User: A histidine on a helix, beside an exposed strand edge, marks this site on an acylphosphatase from Saccharospirillaceae. The binder is a nanobody of 126 residues.

Target sequence: MLCMKAWVYGKVQGVGYRMYCRKRARELGVAGYAQNLPDGRVEVLMYGEEDALSAMIDSLHEGPRFSQVLGVDVERVSTGETPPQGFMTG

Starting nanobody: QVQLQESGGGLVQAGGSLRLSCAASGGNRVIAHMAWFRQAPGKAREFAAGINAFNGRTDYEDSVKGRFTISRDNAKNTMYLQMNSLKPEDTAVYYCAAGNRYFGSVRLPESEYKYWGKGTQVTVSS

This is the structural model for those sequences.
Amino acid sequence: MLCMKAWVYGKVQGVGYRMYCRKRARELGVAGYAQNLPDGRVEVLMYGEEDALSAMIDSLHEGPRFSQVLGVDVERVSTGETPPQGFMTG
Amino acid sequence: QVQLQESGGGLVQAGGSLRLSCAASGGNRVIAHMAWFRQAPGKAREFAAGINAFNGRTDYEDSVKGRFTISRDNAKNTMYLQMNSLKPEDTAVYYCAAGNRYFGSVRLPESEYKYWGKGTQVTVSS
């Protein structure tokens, strides 16, 4: 199990992006969250197996209809004490 | 900082094979794209092969397609270039390059590869 954080930039707010992330995370068994940032990016926390996280990151770049993803920045992060349960949108 | 270290270069006769390795270490950034560039004497550095770390897709410059194979071991954060049927025109310094921003493509503009190794010499004799 790995924990990663991603920042998605482009036309990614107000286009159903966070619900797209929740749907894909559910399909892949990835826990975490997707959250709009004040600067227009979407922050995504992802906890899961390596192959699932790789597929999730590829999906983050694809995005839903009407989005335009210009890139995804990804870092490894610590999970802290308790891994997230499920995938939330904030 | 991400650091890249190439190994596996050397002298080989035409028709021979070499396997280059590129180990990535340091930092907490996730490497999203990796590539091999090469620079022959007196020429500009050029893309040779690339790999998308998240979907595994690869791309090759036409002159090496079918002879070179790029691969990656995600667990070790290490990239390889298997070079077969080597020709004298493959003589070059081979550079490992990596980018941390994911674009969904395989080959990126050279400026998007933020991290570079020092290079390893490959010399193919007649």

How do they meet?

Model: All structures and outcomes here are computed, not measured, with effects on binding inferred from how well the modelled interfaces rate. Numbering runs sequentially along each chain, without an antibody scheme.

That histidine is the target's His61, on a helix with Ser54, Ile57 and Asp58. The neighbouring strand runs through Gly71 to Arg76, with Met4 and Tyr9 nearby. The nanobody's CDR1 lies along the strand, CDR2 meets the helix, and CDR3 reaches both. Each step is compared with the baseline, the best design so far.

User: What does Asn55Arg+Arg57Ser+Ser105Pro+Val106Thr do to the nanobody?

Model: The combination is expected to hurt. In the baseline, Asn55 of CDR2 only grazes the target's Asp58, while the binder's Arg57 and the CDR3 residues Ser105 and Val106 make no lasting contact. The variant cannot be placed reliably on the target. Proline might constrain CDR3 awkwardly, but no single replacement can be blamed. The starting design stays.

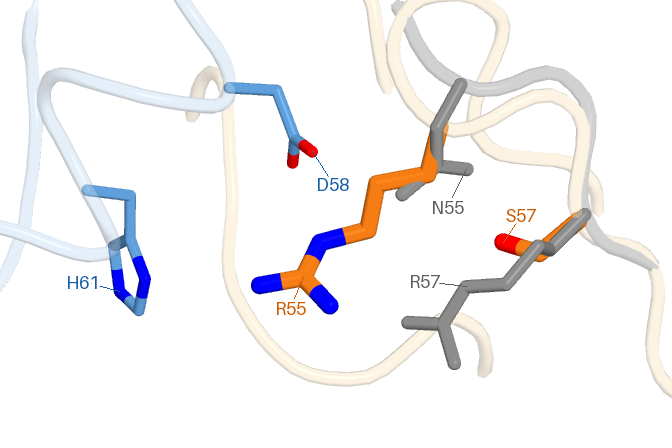
Asn55Arg and Arg57Ser overlaid on the baseline pose near the target's Asp58 and His61, with old side chains gray, new ones orange and target residues blue. The close-ups each come from a single predicted structure, whose polar contacts are dashed; the text counts only contacts that most of the models share.

User: And Pro109Ser, in CDR3?

Model: This is expected to help a great deal. Neither proline nor serine keeps a contact with the target, so the contacts do not explain it. Serine frees the backbone from proline's ring, which may let the loop settle more comfortably. Ser109 joins the baseline.

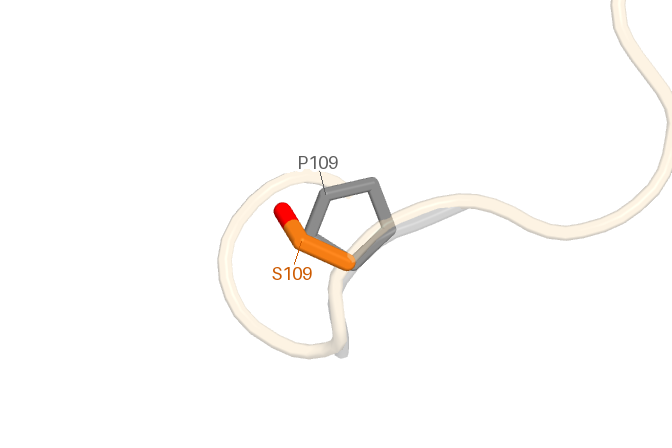
Pro109Ser, with no target residue near enough to draw.

User: What about Asn55Arg by itself?

Model: On its own, it is expected to hurt. Where asparagine brushes the target's Asp58, arginine rests against it, but forms no salt bridge despite the opposite charges. Perhaps a long, flexible side chain costs more to pin down than this contact returns. Asn55 stays.

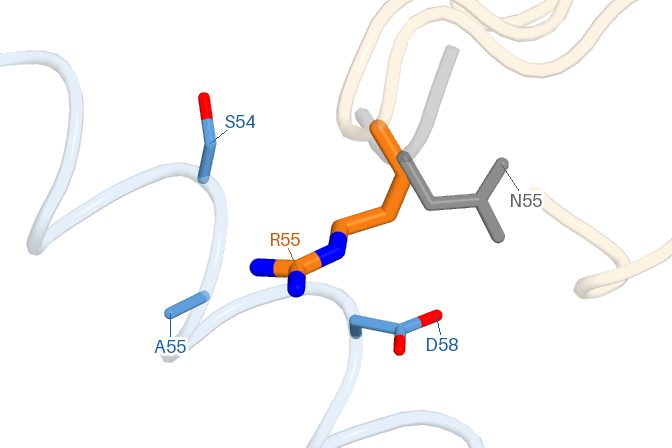
Asn55Arg beside the target's Ser54, Ala55 and Asp58.

User: How does Arg101Ile fare in CDR3?

Model: It is expected to hurt badly. Arg101 lies against the target's Tyr9, Gly71 and Asp73 and forms a salt bridge with the aspartate. With isoleucine, the prediction finds no dependable arrangement. Isoleucine is hydrophobic but lacks arginine's reach and charge, which this patch probably needs. The arginine is kept.

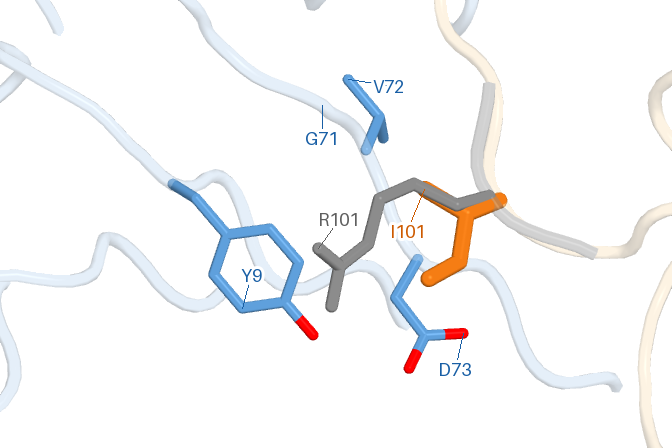
Arg101Ile with the target's Tyr9, Gly71, Val72 and Asp73.

User: What happens with Asn28Tyr in CDR1?

Model: Expect it to hurt considerably. Asn28 makes a main-chain hydrogen bond with the backbone of the target's Arg76, and the tyrosine variant has no trustworthy pose. Tyrosine has the same backbone atoms, so the effect may be indirect: asparagine tolerates turn shapes that larger residues disfavor. Asn28 remains.

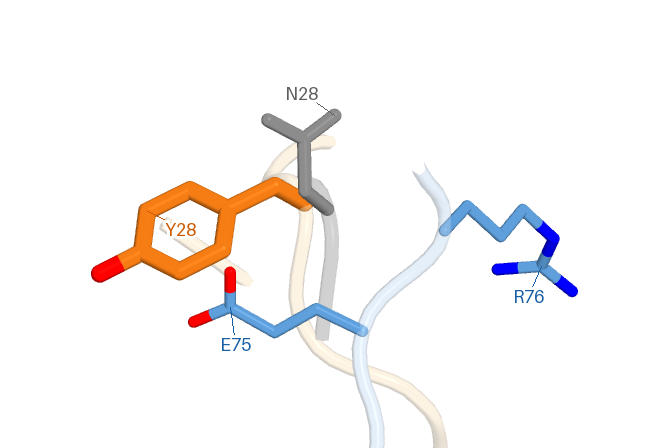
Asn28Tyr overlaid on the baseline pose by the target's Glu75 and Arg76.

User: And next door, Arg29Gln?

Model: That replacement is expected to hurt. Both residues only skim the target's Val74, Glu75 and Arg76, so the contacts show no clear cause. Losing a positive charge near Glu75 is one possibility, since charges attract without touching. The baseline keeps Arg29.

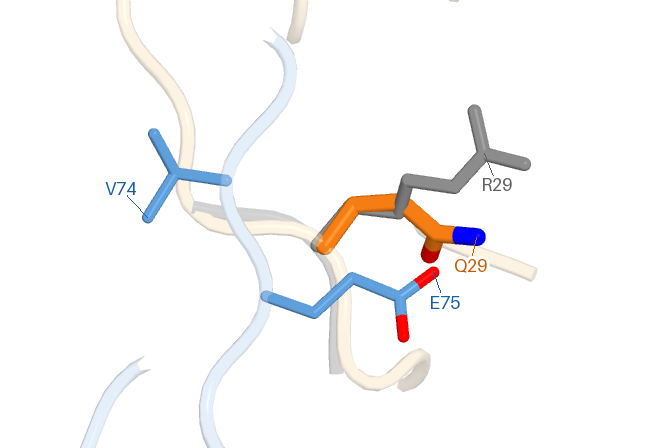
Arg29Gln near the target's Val74 and Glu75.

User: What comes of Asn55Gly+Arg101Asn+Tyr102Asp+Gly104Tyr?

Model: Together they are expected to hurt severely. The binder's Asn55 and Gly104 have only glancing contact, with the target's Asp58 and His61 respectively, but the other two are deeply involved. Arg101 supplies the salt bridge to Asp73. Tyr102 nestles against the target's Ile57, Asp58, His61 and Val72, hydrogen bonds to Asp58, and pairs its backbone with that of Val72.

The variant yields no credible complex. Losing those side chains is a likely cause, though the replacements cannot be separated here. None is carried forward.

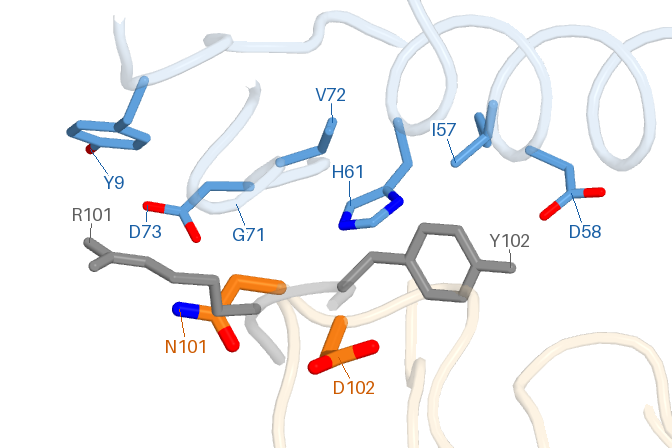
Tyr102Asp and Arg101Asn overlaid on the baseline pose among the target's Tyr9, Ile57, Asp58, His61, Gly71, Val72 and Asp73.

User: Suppose the only replacement is Tyr102Asn?

Model: It too is expected to hurt greatly. Tyrosine spans the space between the target's helix and strand, and with asparagine the nanobody's placement becomes uncertain. Asparagine can hydrogen bond, but it is probably too short and polar both to cover Ile57 and Val72 and to reach Asp58. Tyr102 stays.

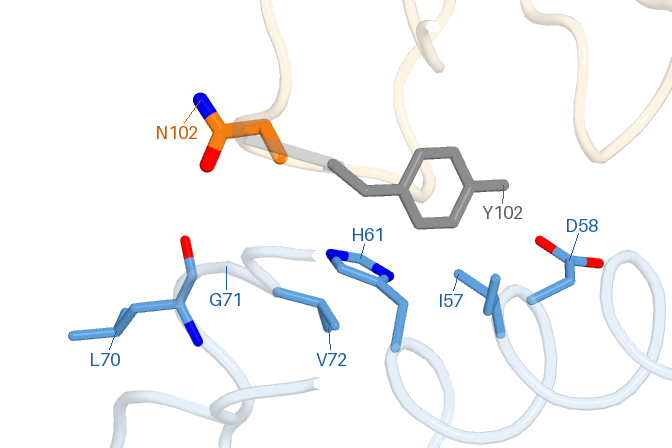
Tyr102Asn overlaid on the baseline pose with the target's Ile57, Asp58, His61, Leu70, Gly71 and Val72.

User: How about Val30Leu in CDR1?

Model: Modest as it looks, it is expected to hurt a lot. Val30 sits against the target's Met4, Val74, Glu75 and Arg76, with a backbone hydrogen bond to Val74. The leucine variant has no reliable docking. Valine branches close to the backbone and suits an extended strand, whereas the longer leucine may crowd the spot and pry the backbones apart. Valine is retained.

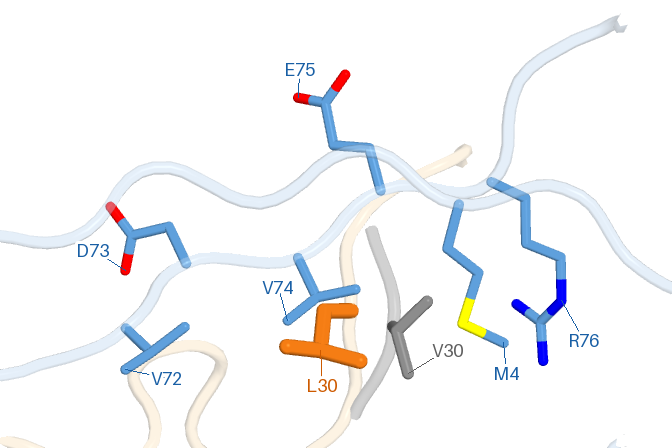
Val30Leu overlaid on the baseline pose with the target's Met4 and Val72 through Arg76.

User: What does Tyr102Asp do alone?

Model: This is expected to hurt heavily. The ring's contacts across helix and strand give way to a complex that cannot be modelled with confidence. Aspartate would put a negative charge near the target's Asp58, but neutral asparagine also fares poorly, so the missing tyrosine is the likelier common cause. The baseline is unchanged.

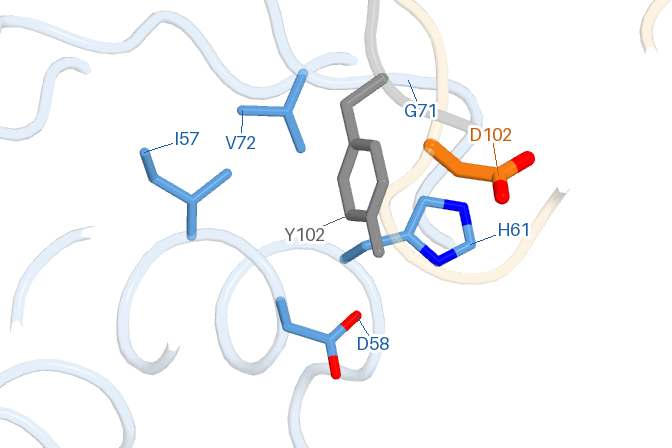
Tyr102Asp overlaid on the baseline pose with the target's Ile57, Asp58, His61, Gly71 and Val72.

User: And Val106Thr on its own?

Model: It is expected to help. This CDR3 position has no persistent contact with the target before or after, so any reason is tentative. Threonine keeps valine's branched shape while exchanging a methyl for a hydroxyl, which may suit a spot open to water. The baseline now carries Thr106 along with Ser109.

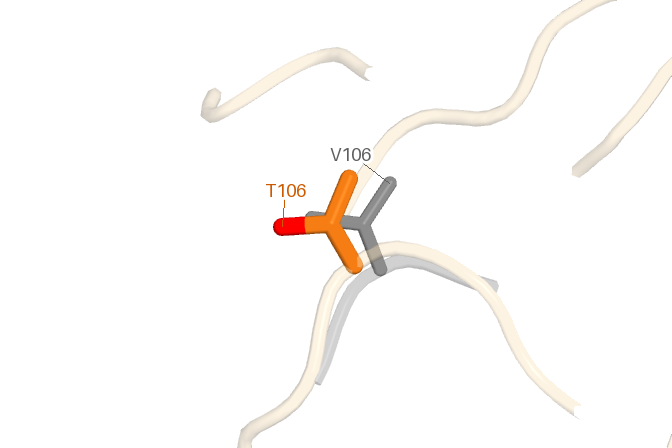
Val106Thr, with no target residue close enough to show.

User: What about Phe103Leu, also in CDR3?

Model: Leucine is expected to help here. Both residues hydrogen bond to the target's His61 through their backbone, so the aromatic ring seems unnecessary for that link. The unchanged contact leaves the gain unexplained. Leu103 is carried forward.

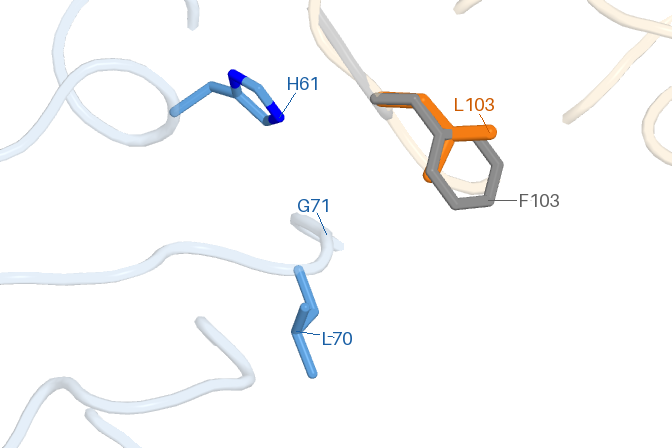
Phe103Leu beside the target's His61, Leu70 and Gly71.

User: How does Asn55Arg+Arg57Ser+Asn100His+Leu103Tyr turn out?

Model: The set is expected to help. The binder's position 55 goes from grazing the target's Asp58 to forming a salt bridge with it. Ser57, like the arginine it replaces, stays clear of the target. His100 brushes the target's Val72 and Asp73 as asparagine does, and Tyr103 keeps the backbone bond to His61.

The salt bridge is the visible difference, yet Asn55Arg alone is expected to hurt on the earlier baseline. Its value may depend on its surroundings, such as the removal of the binder's nearby positive Arg57. No one replacement can take the credit, and all four enter the baseline.

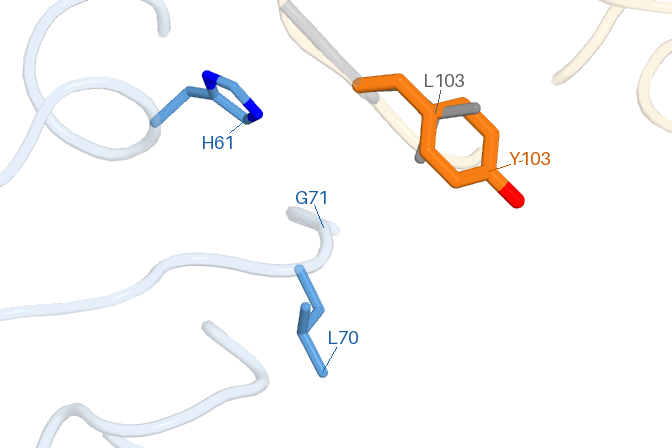
Leu103Tyr beside the target's His61, Leu70 and Gly71.

User: What is the effect of Phe54Trp in CDR2?

Model: The larger ring is expected to hurt. The binder's Phe54 leans on the target's Ser54 and Ile57, and tryptophan also reaches Met4 and Val74. Elsewhere, the binder's His100 settles against Asp73 and its Arg101 gains a hydrogen bond to Tyr9.

However, the binder's Arg29 loses the backbone hydrogen bond it makes to Arg76 in this baseline, Val30 loses Met4, and Tyr102 no longer rests against Asp58. Tryptophan seems to win its contacts by unsettling the other loops. Phenylalanine stays.

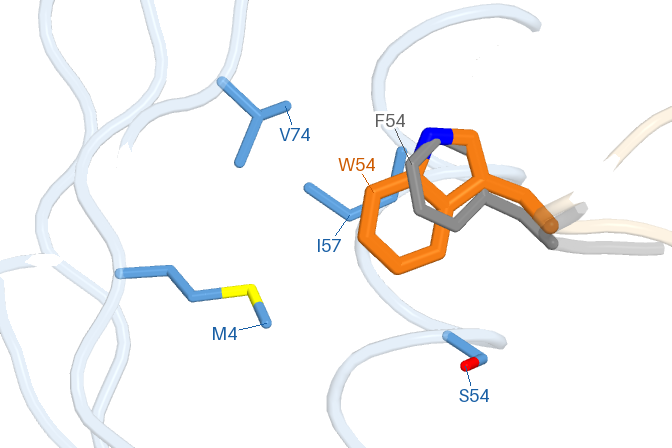
Phe54Trp with the target's Met4, Ser54, Ile57 and Val74.

User: And Phe54Thr?

Model: Threonine is expected to hurt sharply. Phenylalanine covers the target's Ser54 and Ile57, and without it the model offers no convincing placement. A small polar side chain probably leaves the isoleucine uncovered. Taken with tryptophan, this suggests a hydrophobic spot with a preferred size. Phe54 is kept.

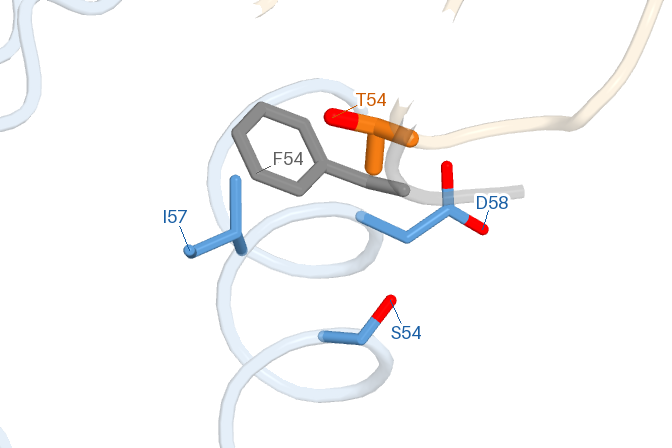
Phe54Thr near the target's Ser54, Ile57 and Asp58.

User: What does Arg29Asn do?

Model: It is expected to hurt substantially. The backbone hydrogen bond from Arg29 to the target's Arg76 disappears, asparagine only skims Val74 and Glu75, and the nanobody shifts position. Like glutamine, asparagine lacks the charge that might complement Glu75, and its shorter side chain may also alter the loop. Arg29 stays.

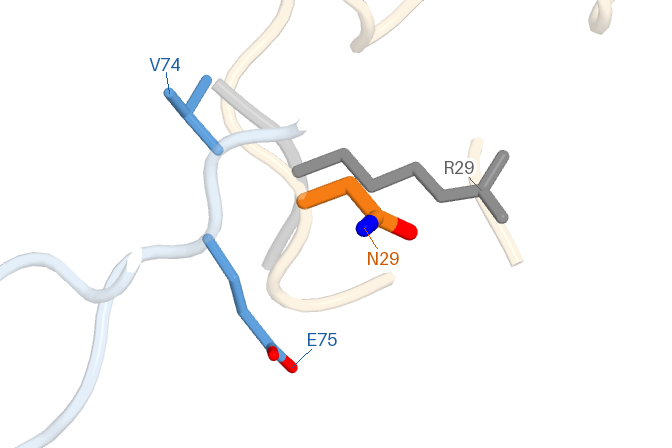
Arg29Asn near the target's Val74 and Glu75.

User: Which design comes out best overall?

Model: It is the one carrying Asn55Arg+Arg57Ser+Asn100His+Phe103Tyr+Val106Thr+Pro109Ser. Its interface is modelled with confidence, and it is predicted to bind far better than the start.

Final nanobody: QVQLQESGGGLVQAGGSLRLSCAASGGNRVIAHMAWFRQAPGKAREFAAGINAFRGSTDYEDSVKGRFTISRDNAKNTMYLQMNSLKPEDTAVYYCAAGHRYYGSTRLSESEYKYWGKGTQVTVSS

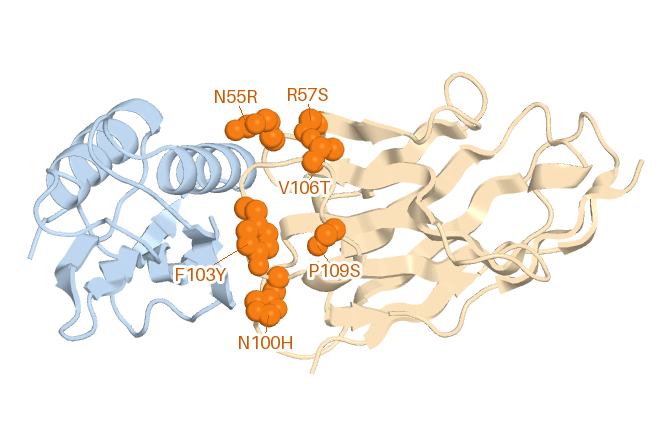
The whole final complex, with the target pale blue, the binder pale orange and side chains that differ from the start as orange spheres.

User: So what does this target want from a binder?

Model: The predictions favor a binder that pairs its backbone with the target's strand while covering the adjacent helix. In CDR1, that means turn-friendly Asn28, long and positive Arg29, and compact, branched Val30, along the target's Val74 to Arg76. In CDR3, Arg101 answers the target's Asp73, and Tyr102 bridges helix and strand, with a ring for Ile57, His61 and Val72 and a hydrogen bond for Asp58. In CDR2, Phe54 supplies a medium-sized aromatic face for the target's Ser54 and Ile57.

Position 103 of the binder holds His61 through its backbone and accepts leucine or tyrosine. Arg55 can pair with the target's Asp58, but is favored only alongside its companion replacements. Away from the interface, CDR3 does better with polar Thr106 and Ser109.

The predictions argue against extra bulk at the binder's positions 28, 30 and 54, small polar residues at 54 or 102, and removing the arginines at 29 or 101.